# Reshaping a minibinder against a GyrI-like protein

The binder covered a broad surface of a GyrI-like domain-containing protein, where helices and loops surround several strands. Aromatic and other nonpolar side chains lay across this surface, interspersed with acidic ones. The binder itself was a helical protein of 68 residues.

Target sequence: MKYQITERNEPERHLAVTRFTTTVAEISTRMGAAFATVFGYLAEHGIDPAGAPTAYYVMGEDTFEVRVGCEVRDPVKPDDPIEPFVLPAAVTLSTVHVGPYDDLPNAYDALGTRAGELGLTLDPMHMWEEYLTGPEVPPNSQRTEIHWPLAA

Starting binder sequence: MTWAEAFEEPGGPNEHILKLLYVLIRYLREQGDSEENRELVRQYKRMFLNGSEKVPADVEDQKKYVRR

This is the structural model for those sequences.
């Protein structure tokens, strides 16, 4: 699969998220529940999303931390389990994966290869994804934007 | 279907994450041999094994997690 890869200066963003720590075995179920919680909260409080559904990952020792939510125009106040998150400004390699989520690792592999070609080092512990199409879209037409920051 | 419903029950719940871990391990090995990279590889292997509830049988089994 060919990917259009760009080096981007991603701005700092303010997200409304819920945060959880998970194992690999539980992540899909927990992400679904977390997105339901966040978007239910935003709807209940009249807060319009300012961007696509987003998952931000921090890799840990035996588990990893996931923040799921979306950009909001004004930072939310903490209201457990909803919290504000400042997505840090970063230089990233980014691409849009067109196709099933099962193939997303191919996009990460391409980003890693491109970083090597450019003499850049990616941060193996942080990355985030934006889900540009709705879940009703057929898998082969789904679009997911991947942001993989450069190492500090 | 809503965004929440899509992420609540995605098909193949952990396979793409296992594939991502394998890609991250490969990436770290390509960056060169440093103690930091070896430690991250060990960490990501532990996450992989705990997530699969299996011990990888051989290199061929591990390879299928990369190209899918």
């Amino acid at each position: 699969m060919k990917y259009q890869i760009t080096e981007r200066n991603e701005p700092e963003r303010h997200l409304a998220v819920t945060r959880f720590t998970t194992t690999v075995a539980e992540i899909s179920t927990r992400m679904g529940a977390a997105f339901a919680t966040v978007f239910g909260y935003l709807a209940e409080h009249g807060i319009d999303p300012a961007g696509a559904p987003t998952a931000y990952y921090v890799m840990g020792e035996d588990t990893f931390e996931v923040r799921v939510g979306c950009e909001v125009r004004d930072p939310v106040k903490p209201d457990d389990p909803i919290e504000p998150f400042v997505l840090p400004a970063a230089v990233t390699l980014s691409t849009v994966h067109v196709g099933p989520y099962d193939d997303l690792p191919n996009a990460y592999d391409a980003l890693g290869t491109r970083a090597g070609e450019l003499g850049l080092t990616l941060d193996p512990m942080h990355m985030w994804e934006e889900y540009l199409t709705g879940p009703e879209v057929p898998p082969n037409s789904q679009r997911t934007e991947i942001h993989w920051p450069l190492a500090a | 279907m809503t965004w929440a419903e899509a992420f609540e029950e995605p098909g193949g719940p952990n396979e793409h994450i296992l594939k991502l871990l394998y890609v991250l391990i490969r990436y770290l090995r390509e960056q060169g041999d440093s103690e930091e990279n070896r430690e991250l590889v060990r960490q990501y292997k532990r996450m992989f094994l705990n997530g699969s509830e299996k011990v990888p049988a051989d290199v061929e089994d591990q390879k299928k997690y990369v190209r899918r």

All structures and changes in binding described here were computed, and none was checked by experiment. Each design added a pair of swaps to the best binder so far, called the reference, which at first was the starting sequence. Swaps always refer to binder residues. Because they came in pairs, their separate effects could only be inferred.

## 1. Phe7Gln + Met47Leu

Phe7, in the binder's first helix, lay against target Met31, Gly32 and Phe35. Met47, in the third, met target Met59 and Asp62 through Phe64. Carrying these swaps, the binder was predicted to attach less firmly, and the reference stayed.

No reliable bound structure emerged. Polar glutamine may have suited the nonpolar patch poorly, although the leucine could also have contributed.

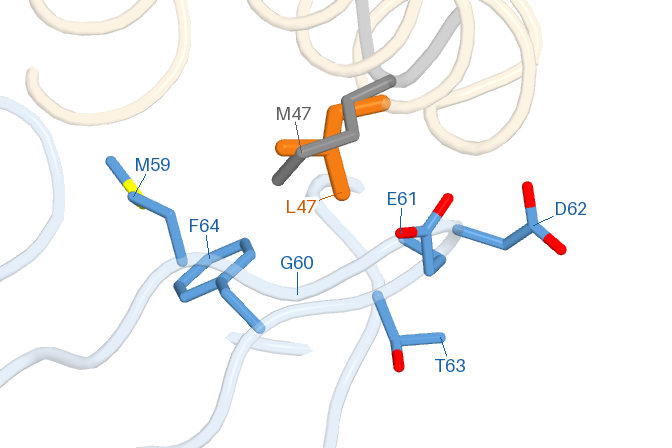
Met47Leu near target Met59 through Phe64, with the old side chain gray, the new one orange and target residues blue. Throughout, dashed lines are the polar contacts of just the one model drawn; the discussion ignores those that don't recur across predictions.

## 2. Leu20Phe + Leu21His

In the second helix, Leu20 rested on target Tyr108, while Leu21 grazed target Val24 and Met59. With both swaps in place, the binder appeared in the model to underperform the reference, and they were dropped.

Its position on the target was too uncertain to read contacts from. Crowding by phenylalanine, or polar histidine among nonpolar neighbours, were possible causes.

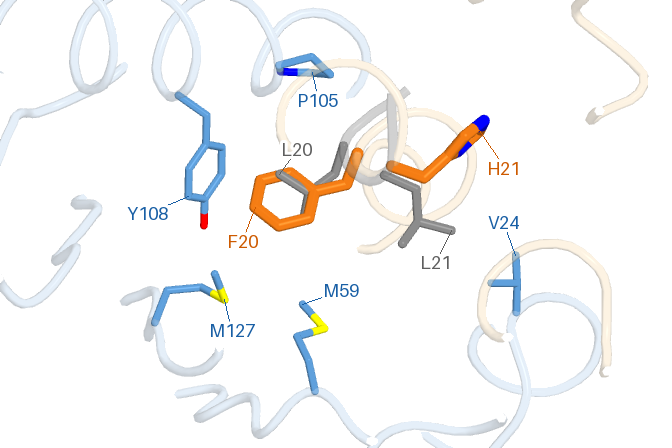
Leu20Phe + Leu21His with target Val24, Met59, Pro105, Tyr108 and Met127.

## 3. Trp3Ile + Val23Tyr

Trp3 spread across target Pro53, Tyr131, Gly134 and Pro135, and Val23 sat against target Pro105, Tyr108 and Asp109. This variant, modelled with the target, was seemingly a weaker binder and was set aside.

Again the placement was unreliable. Isoleucine may have covered too little of tryptophan's site, or tyrosine may have been too large for valine's.

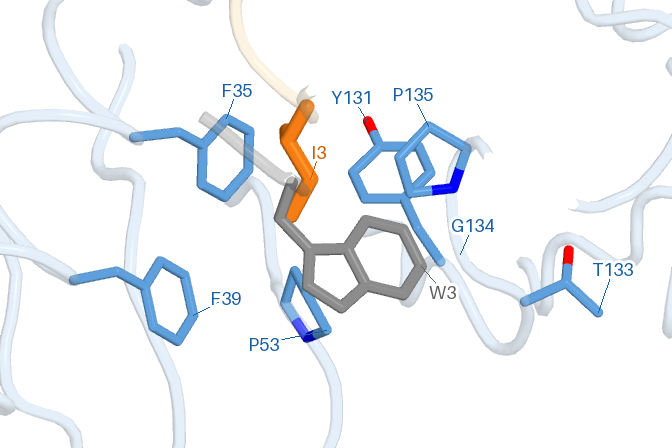
Trp3Ile with target Pro53, Tyr131, Gly134 and Pro135.

## 4. Pro13Met + Gln43Arg

Pro13, at the start of the second helix, only brushed target Ile27 and Ser28. Gln43 leaned against target Glu61. Carrying these swaps, the binder was predicted to attach far more firmly, and it became the reference.

Met13 reached target Ser28, Met31 and Tyr101, and its backbone hydrogen-bonded to Ser28. Arg43 added a salt bridge to Glu61. Binder Phe7 and Asn14 also gained hydrogen bonds around target Ala25 to Ser28. Proline lacks a backbone NH and has little reach, so replacing it plausibly let this region settle closer, though the new charge pair may have shared the credit.

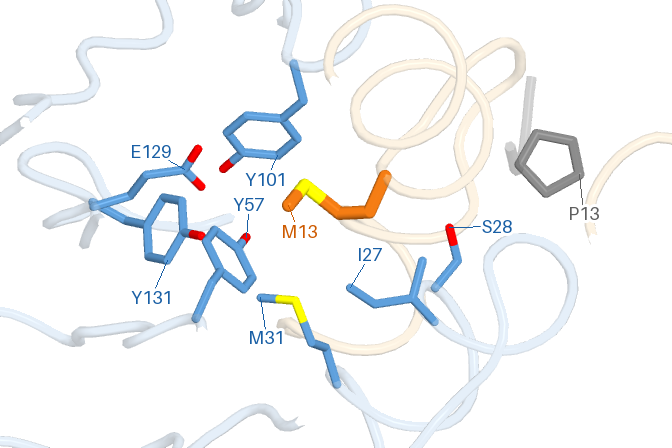
Pro13Met with target Ile27, Ser28, Met31 and Tyr101, the old binder overlaid on the new pose.

## 5. Tyr27Arg + Arg67Asn

Tyr27 lay against target Gly112, Leu122 and Trp148 and hydrogen-bonded to the Leu122 backbone. Arg67 had no lasting target contact. With these swaps, the binder appeared in the model to roughly match the reference, which was retained.

Arg27 formed a salt bridge with target Asp109 and hydrogen bonds to Thr113 and the Asp109 and Gly112 backbones. Asn67 stayed clear of the target. The new polar contacts may have offset the lost ring.

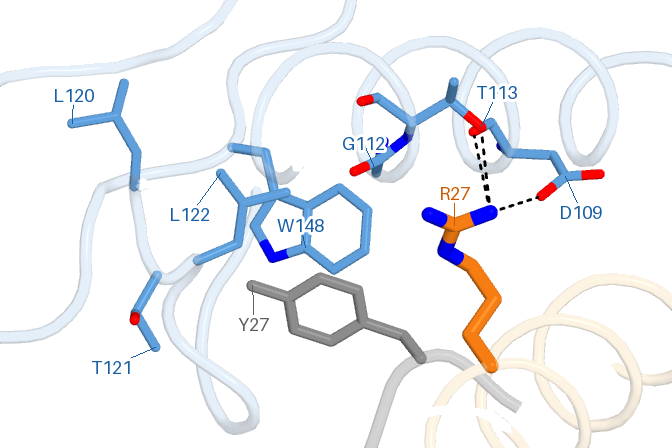
Tyr27Arg with target Asp109, Gly112, Thr113, Leu122 and Trp148.

## 6. Leu40Ile + Met47Phe

Leu40 touched target Pro124 and Met125, and Met47 lay along target Met59, Gly60 and Asp62 through Phe64. The modelled variant was seemingly a much weaker binder and was discarded.

Ile40 kept its partners, but Phe47 shifted toward target Thr23 and Val24, while binder Ile17 and Leu18 lost touch with Val24. The rigid ring may have displaced the neighbouring helix, although a cost from isoleucine could not be excluded.

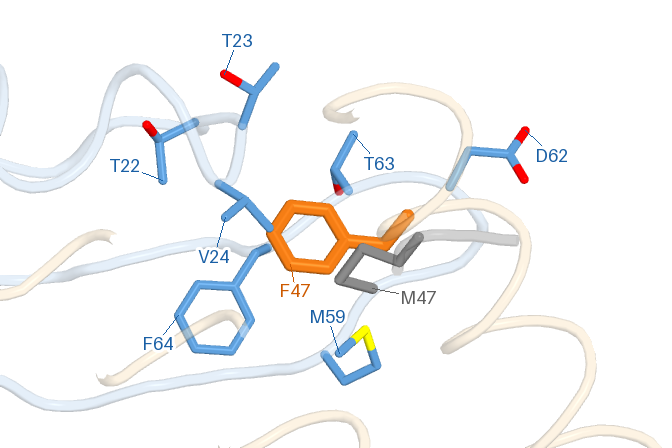
Met47Phe with target Thr23, Val24, Met59, Thr63 and Phe64.

## 7. Asn14Ser + Gly51Ala

Asn14 hydrogen-bonded to target Ser28 and the backbone of Ala25, Ile27 and Ser28. Gly51 skimmed target Val24 and Ala25. Carrying these swaps, the binder was predicted to attach more firmly, and it took over as the reference.

Ser14 still bonded to Ser28 and Ala25 and now reached the Val24 backbone. Ala51 nestled against Val24, as did binder Met47. The shorter serine may have allowed a closer approach, while alanine supplied a methyl group and generally favors helices more than glycine does.

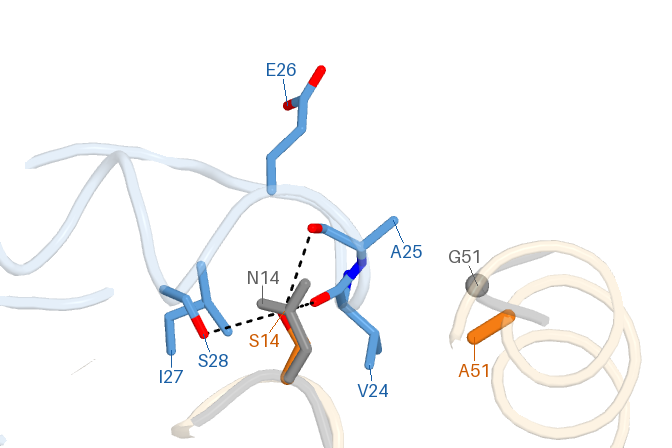
Asn14Ser + Gly51Ala with target Val24 through Ser28.

## 8. Trp3Gln + Lys54Pro

Trp3 still covered target Pro53, Tyr131, Gly134 and Pro135, and Lys54 touched target Ala25. With these swaps, the binder appeared in the model to fall far short of the reference, so neither was kept.

Gln3 hydrogen-bonded to target Tyr101 but retained only Pro135 of its former partners. Pro54 and binder Val55 came away from Ala25. As in design 3, losing the broad ring was a plausible cost, and proline may also have distorted the third helix's end.

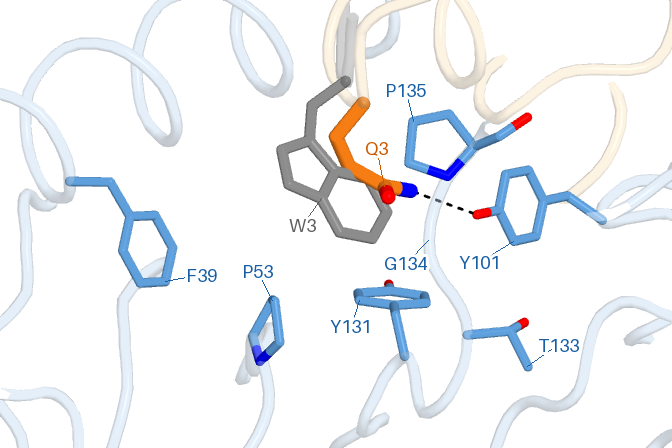
Trp3Gln with target Pro53, Tyr101, Tyr131, Gly134 and Pro135.

## 9. Ser52Ala + Arg68Gln

Neither Ser52, in the third helix, nor Arg68, at the chain's end, touched the target consistently. The modelled variant seemed about as strong a binder as the reference, which stayed.

The replacements also remained off the interface, which probably explained the lack of effect.

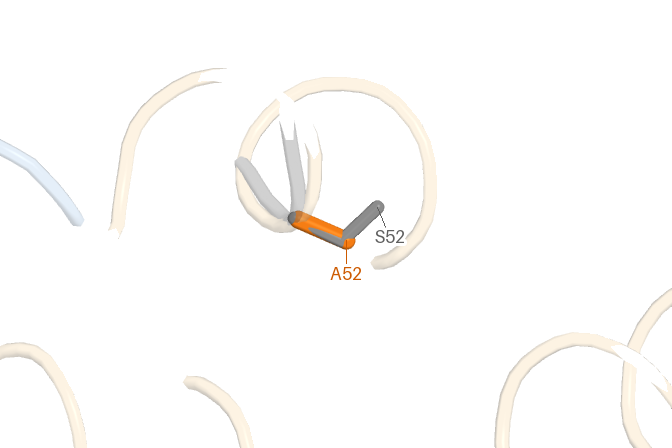
Ser52Ala, with no target residue near enough to draw.

## 10. Glu15Gln + Met47Val

Glu15 sat against target Asp102, pairing like charges. Met47 now touched target Val24, Glu61 and Asp62. Carrying these swaps, the binder was predicted to attach about as firmly, and the reference was unchanged.

Neutral Gln15 only grazed Asp102, which formed a salt bridge with binder Lys19. Val47 kept just Asp62. Relief of repulsion may have balanced lost packing, or neither mattered much.

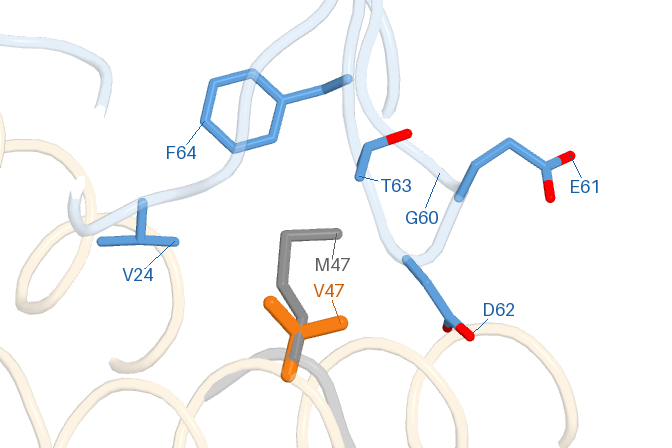
Met47Val with target Val24 and Gly60 through Phe64.

## 11. Lys19Val + Leu28Val

Lys19 rested on target Pro105, and Leu28 on target Pro124. With these swaps, the binder appeared in the model to underperform the reference, and they were abandoned.

Both valines kept those partners, while binder His16 lost target Glu129 and binder Met47 lost target Val24. The contacts offered no clear explanation. Valine branches close to the backbone and may have made the second helix less stable.

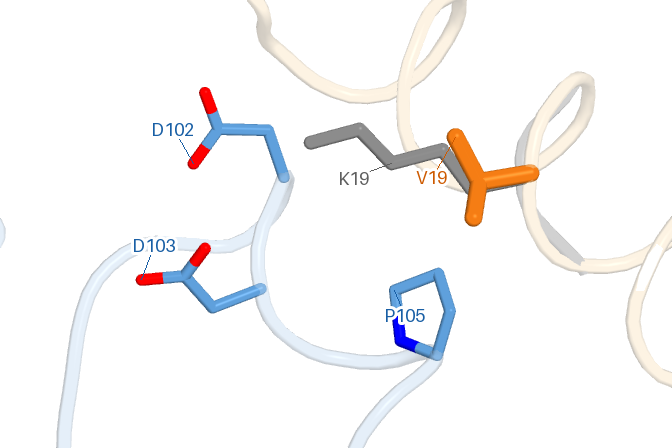
Lys19Val with target Asp102, Asp103 and Pro105.

## 12. Ile17Leu + Arg46Lys

Ile17 sat among target Val24, Ile27, Tyr57 and Phe64, and Arg46 formed a salt bridge with target Asp62. The modelled variant was seemingly no different as a binder and was not adopted.

Leu17 kept all but Tyr57, and Lys46 preserved the salt bridge. Similar chemistry apparently sufficed at both sites.

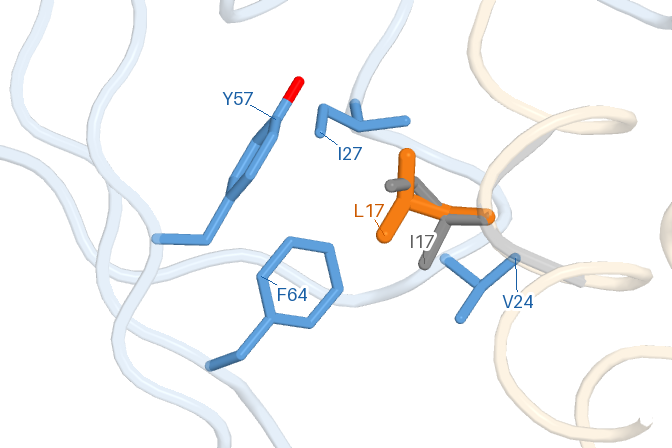
Ile17Leu with target Val24, Ile27, Tyr57 and Phe64.

## 13. Leu28Arg + Leu40Val

Both leucines met target Pro124, and Leu40 also reached Met125. Carrying these swaps, the binder was predicted to attach far less firmly, so the reference stood.

Arg28 and Val40 still touched Pro124, but the Met125 contact disappeared, and binder Leu24 lost target Met59. Adding charge and removing bulk probably suited this nonpolar patch poorly. Designs 6 and 11 were consistent with a preference for leucine at these positions, without proving it.

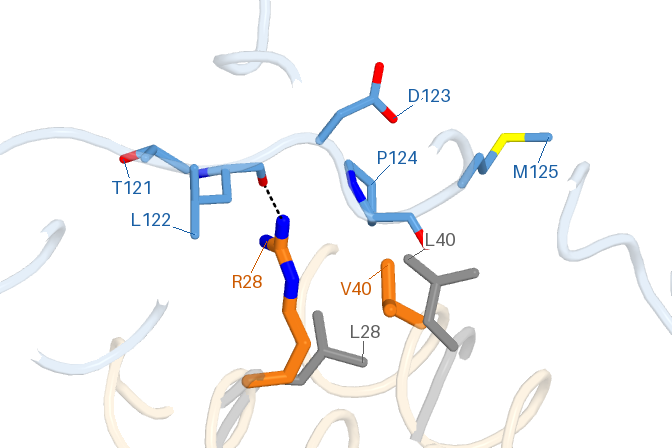
Leu28Arg + Leu40Val with target Thr121 through Met125.

## 14. Met13Val + Arg26Tyr

Met13 contacted target Ser28, Met31 and Tyr101, while Arg26 paired with target Asp109. With these swaps, the binder appeared in the model to match the reference, which remained in place.

Val13 lay against target Ile27 and Met31, and Tyr26 only brushed Asp109. Binder Lys19 gained a salt bridge to target Asp102, perhaps compensating. Any benefit at position 13 in design 4 may therefore have come from replacing proline with a nonpolar residue, rather than from methionine specifically.

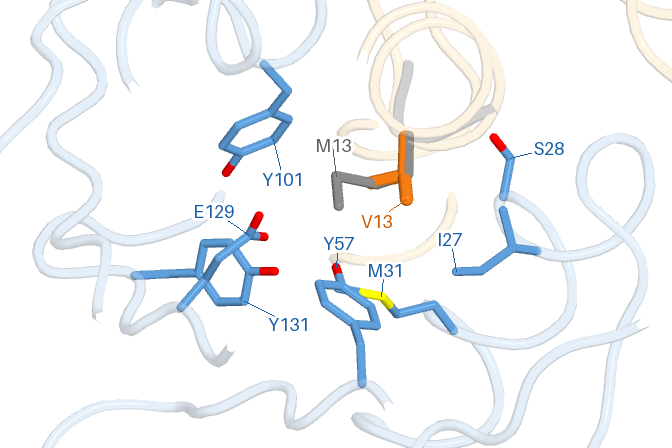
Met13Val with target Ile27, Ser28, Met31 and Tyr101.

## 15. Leu18Val + Val55Ile

Leu18 made slight contact with target Val24, and Val55, in a loop, touched target Val24 and Ala25. The modelled variant seemed an equally strong binder and did not replace the reference.

Both new residues kept the same contacts, suggesting room for modest changes in size.

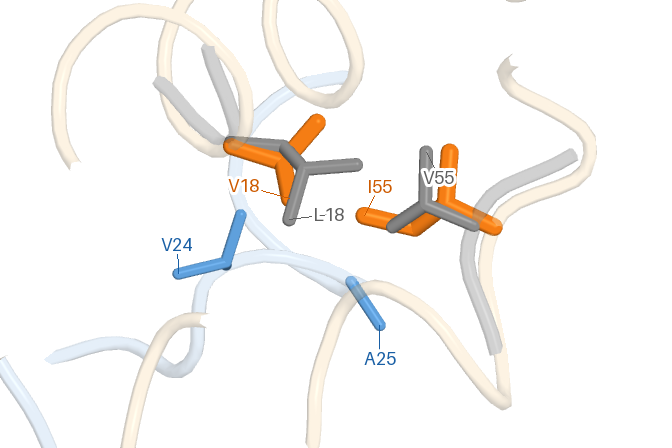
Leu18Val + Val55Ile with target Val24 and Ala25.

## 16. Glu15Asn + Leu20Pro

Glu15 adjoined target Asp102, and Leu20, midway along the second helix, met target Tyr108. Carrying these swaps, the binder was predicted to attach much less firmly, and both were dropped.

Asn15 hardly reached Asp102. Pro20 touched target Pro105 and Tyr108, but binder His16 lost both, and binder Met13 lost target Tyr101. Proline was the likelier cause, since it interrupts a helix's backbone hydrogen bonding.

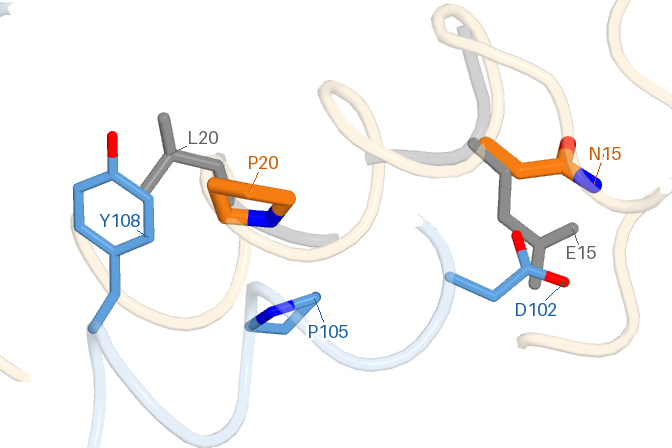
Glu15Asn + Leu20Pro with target Asp102, Pro105 and Tyr108.

## 17. Glu15Pro + Tyr27Arg

Glu15 again started beside target Asp102, and Tyr27 against target Gly112, Leu122 and Trp148. With these swaps, the binder appeared in the model to be level with the reference, which was kept.

Pro15 touched Asp102 without the repulsion, and the backbone of binder Gly11 bonded to target Tyr101 and Asp102. Arg27 held only Gly112. Proline was probably tolerated because a helix's first turn does not need its backbone NH groups for helical bonding.

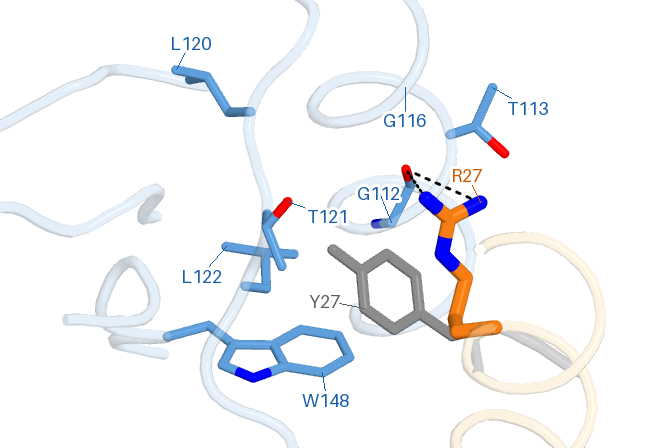
Tyr27Arg with target Gly112, Thr113, Leu122 and Trp148.

## 18. Tyr27Trp + Tyr44Leu

Tyr27 hydrogen-bonded to the backbone of target Leu122. Tyr44 did the same with target Pro124 and lay against Met59. The modelled variant was seemingly a far weaker binder and was not carried forward.

Trp27 kept the tyrosine's nonpolar contacts and added Pro124, and Leu44 still met Met59, but both hydrogen bonds vanished. Since arginine had twice been tolerated at position 27 without the Leu122 bond, losing Tyr44 or crowding by tryptophan seemed the likelier cause.

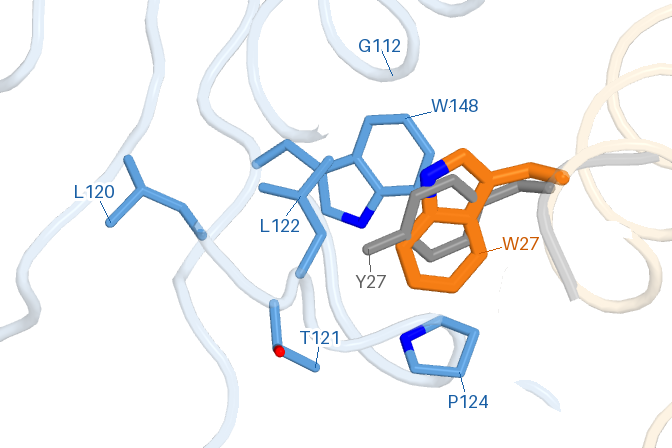
Tyr27Trp with target Gly112, Leu122, Pro124 and Trp148.

## The best binder and what the target wanted

Design 7 was the best overall, carrying Pro13Met + Asn14Ser + Gln43Arg + Gly51Ala. It was predicted to bind far more strongly than the start, with a confidently modelled interface.

Its sequence was: MTWAEAFEEPGGMSEHILKLLYVLIRYLREQGDSEENRELVRRYKRMFLNASEKVPADVEDQKKYVRR

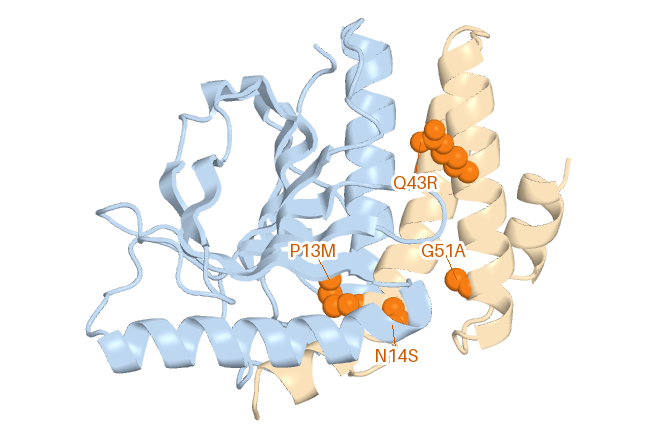
The whole final complex, with the target pale blue, the binder pale orange and side chains differing from the start as orange spheres.

The predictions favored a largely nonpolar binding face. Aromatic rings at binder positions 3 and 7 covered target Pro135, Tyr131 and Phe35. Medium-sized aliphatic residues at 17, 20, 23 and 24 lined the second helix, with His16 hydrogen-bonded to target Glu129, although positions 16 and 24 were never varied. Leucines at 28 and 40 and tyrosine at 44 suited the loop around target Pro124.

Beside target Val24 to Met31, the predictions favored methionine or valine at binder position 13, serine at 14 and alanine at 51. Positive residues at 43 and 46 complemented target Glu61 and Asp62, though the Arg43 salt bridge did not persist in the final model. Position 27 accepted tyrosine or arginine, and 15, 52, 67 and 68 appeared permissive.

With the caution that no swap was tested alone, the predictions argued against shrinking the first helix's aromatics, adding rings at binder positions 20, 23 or 47, replacing Leu28, Leu40 or Tyr44, and placing proline in the middle of the binding helix.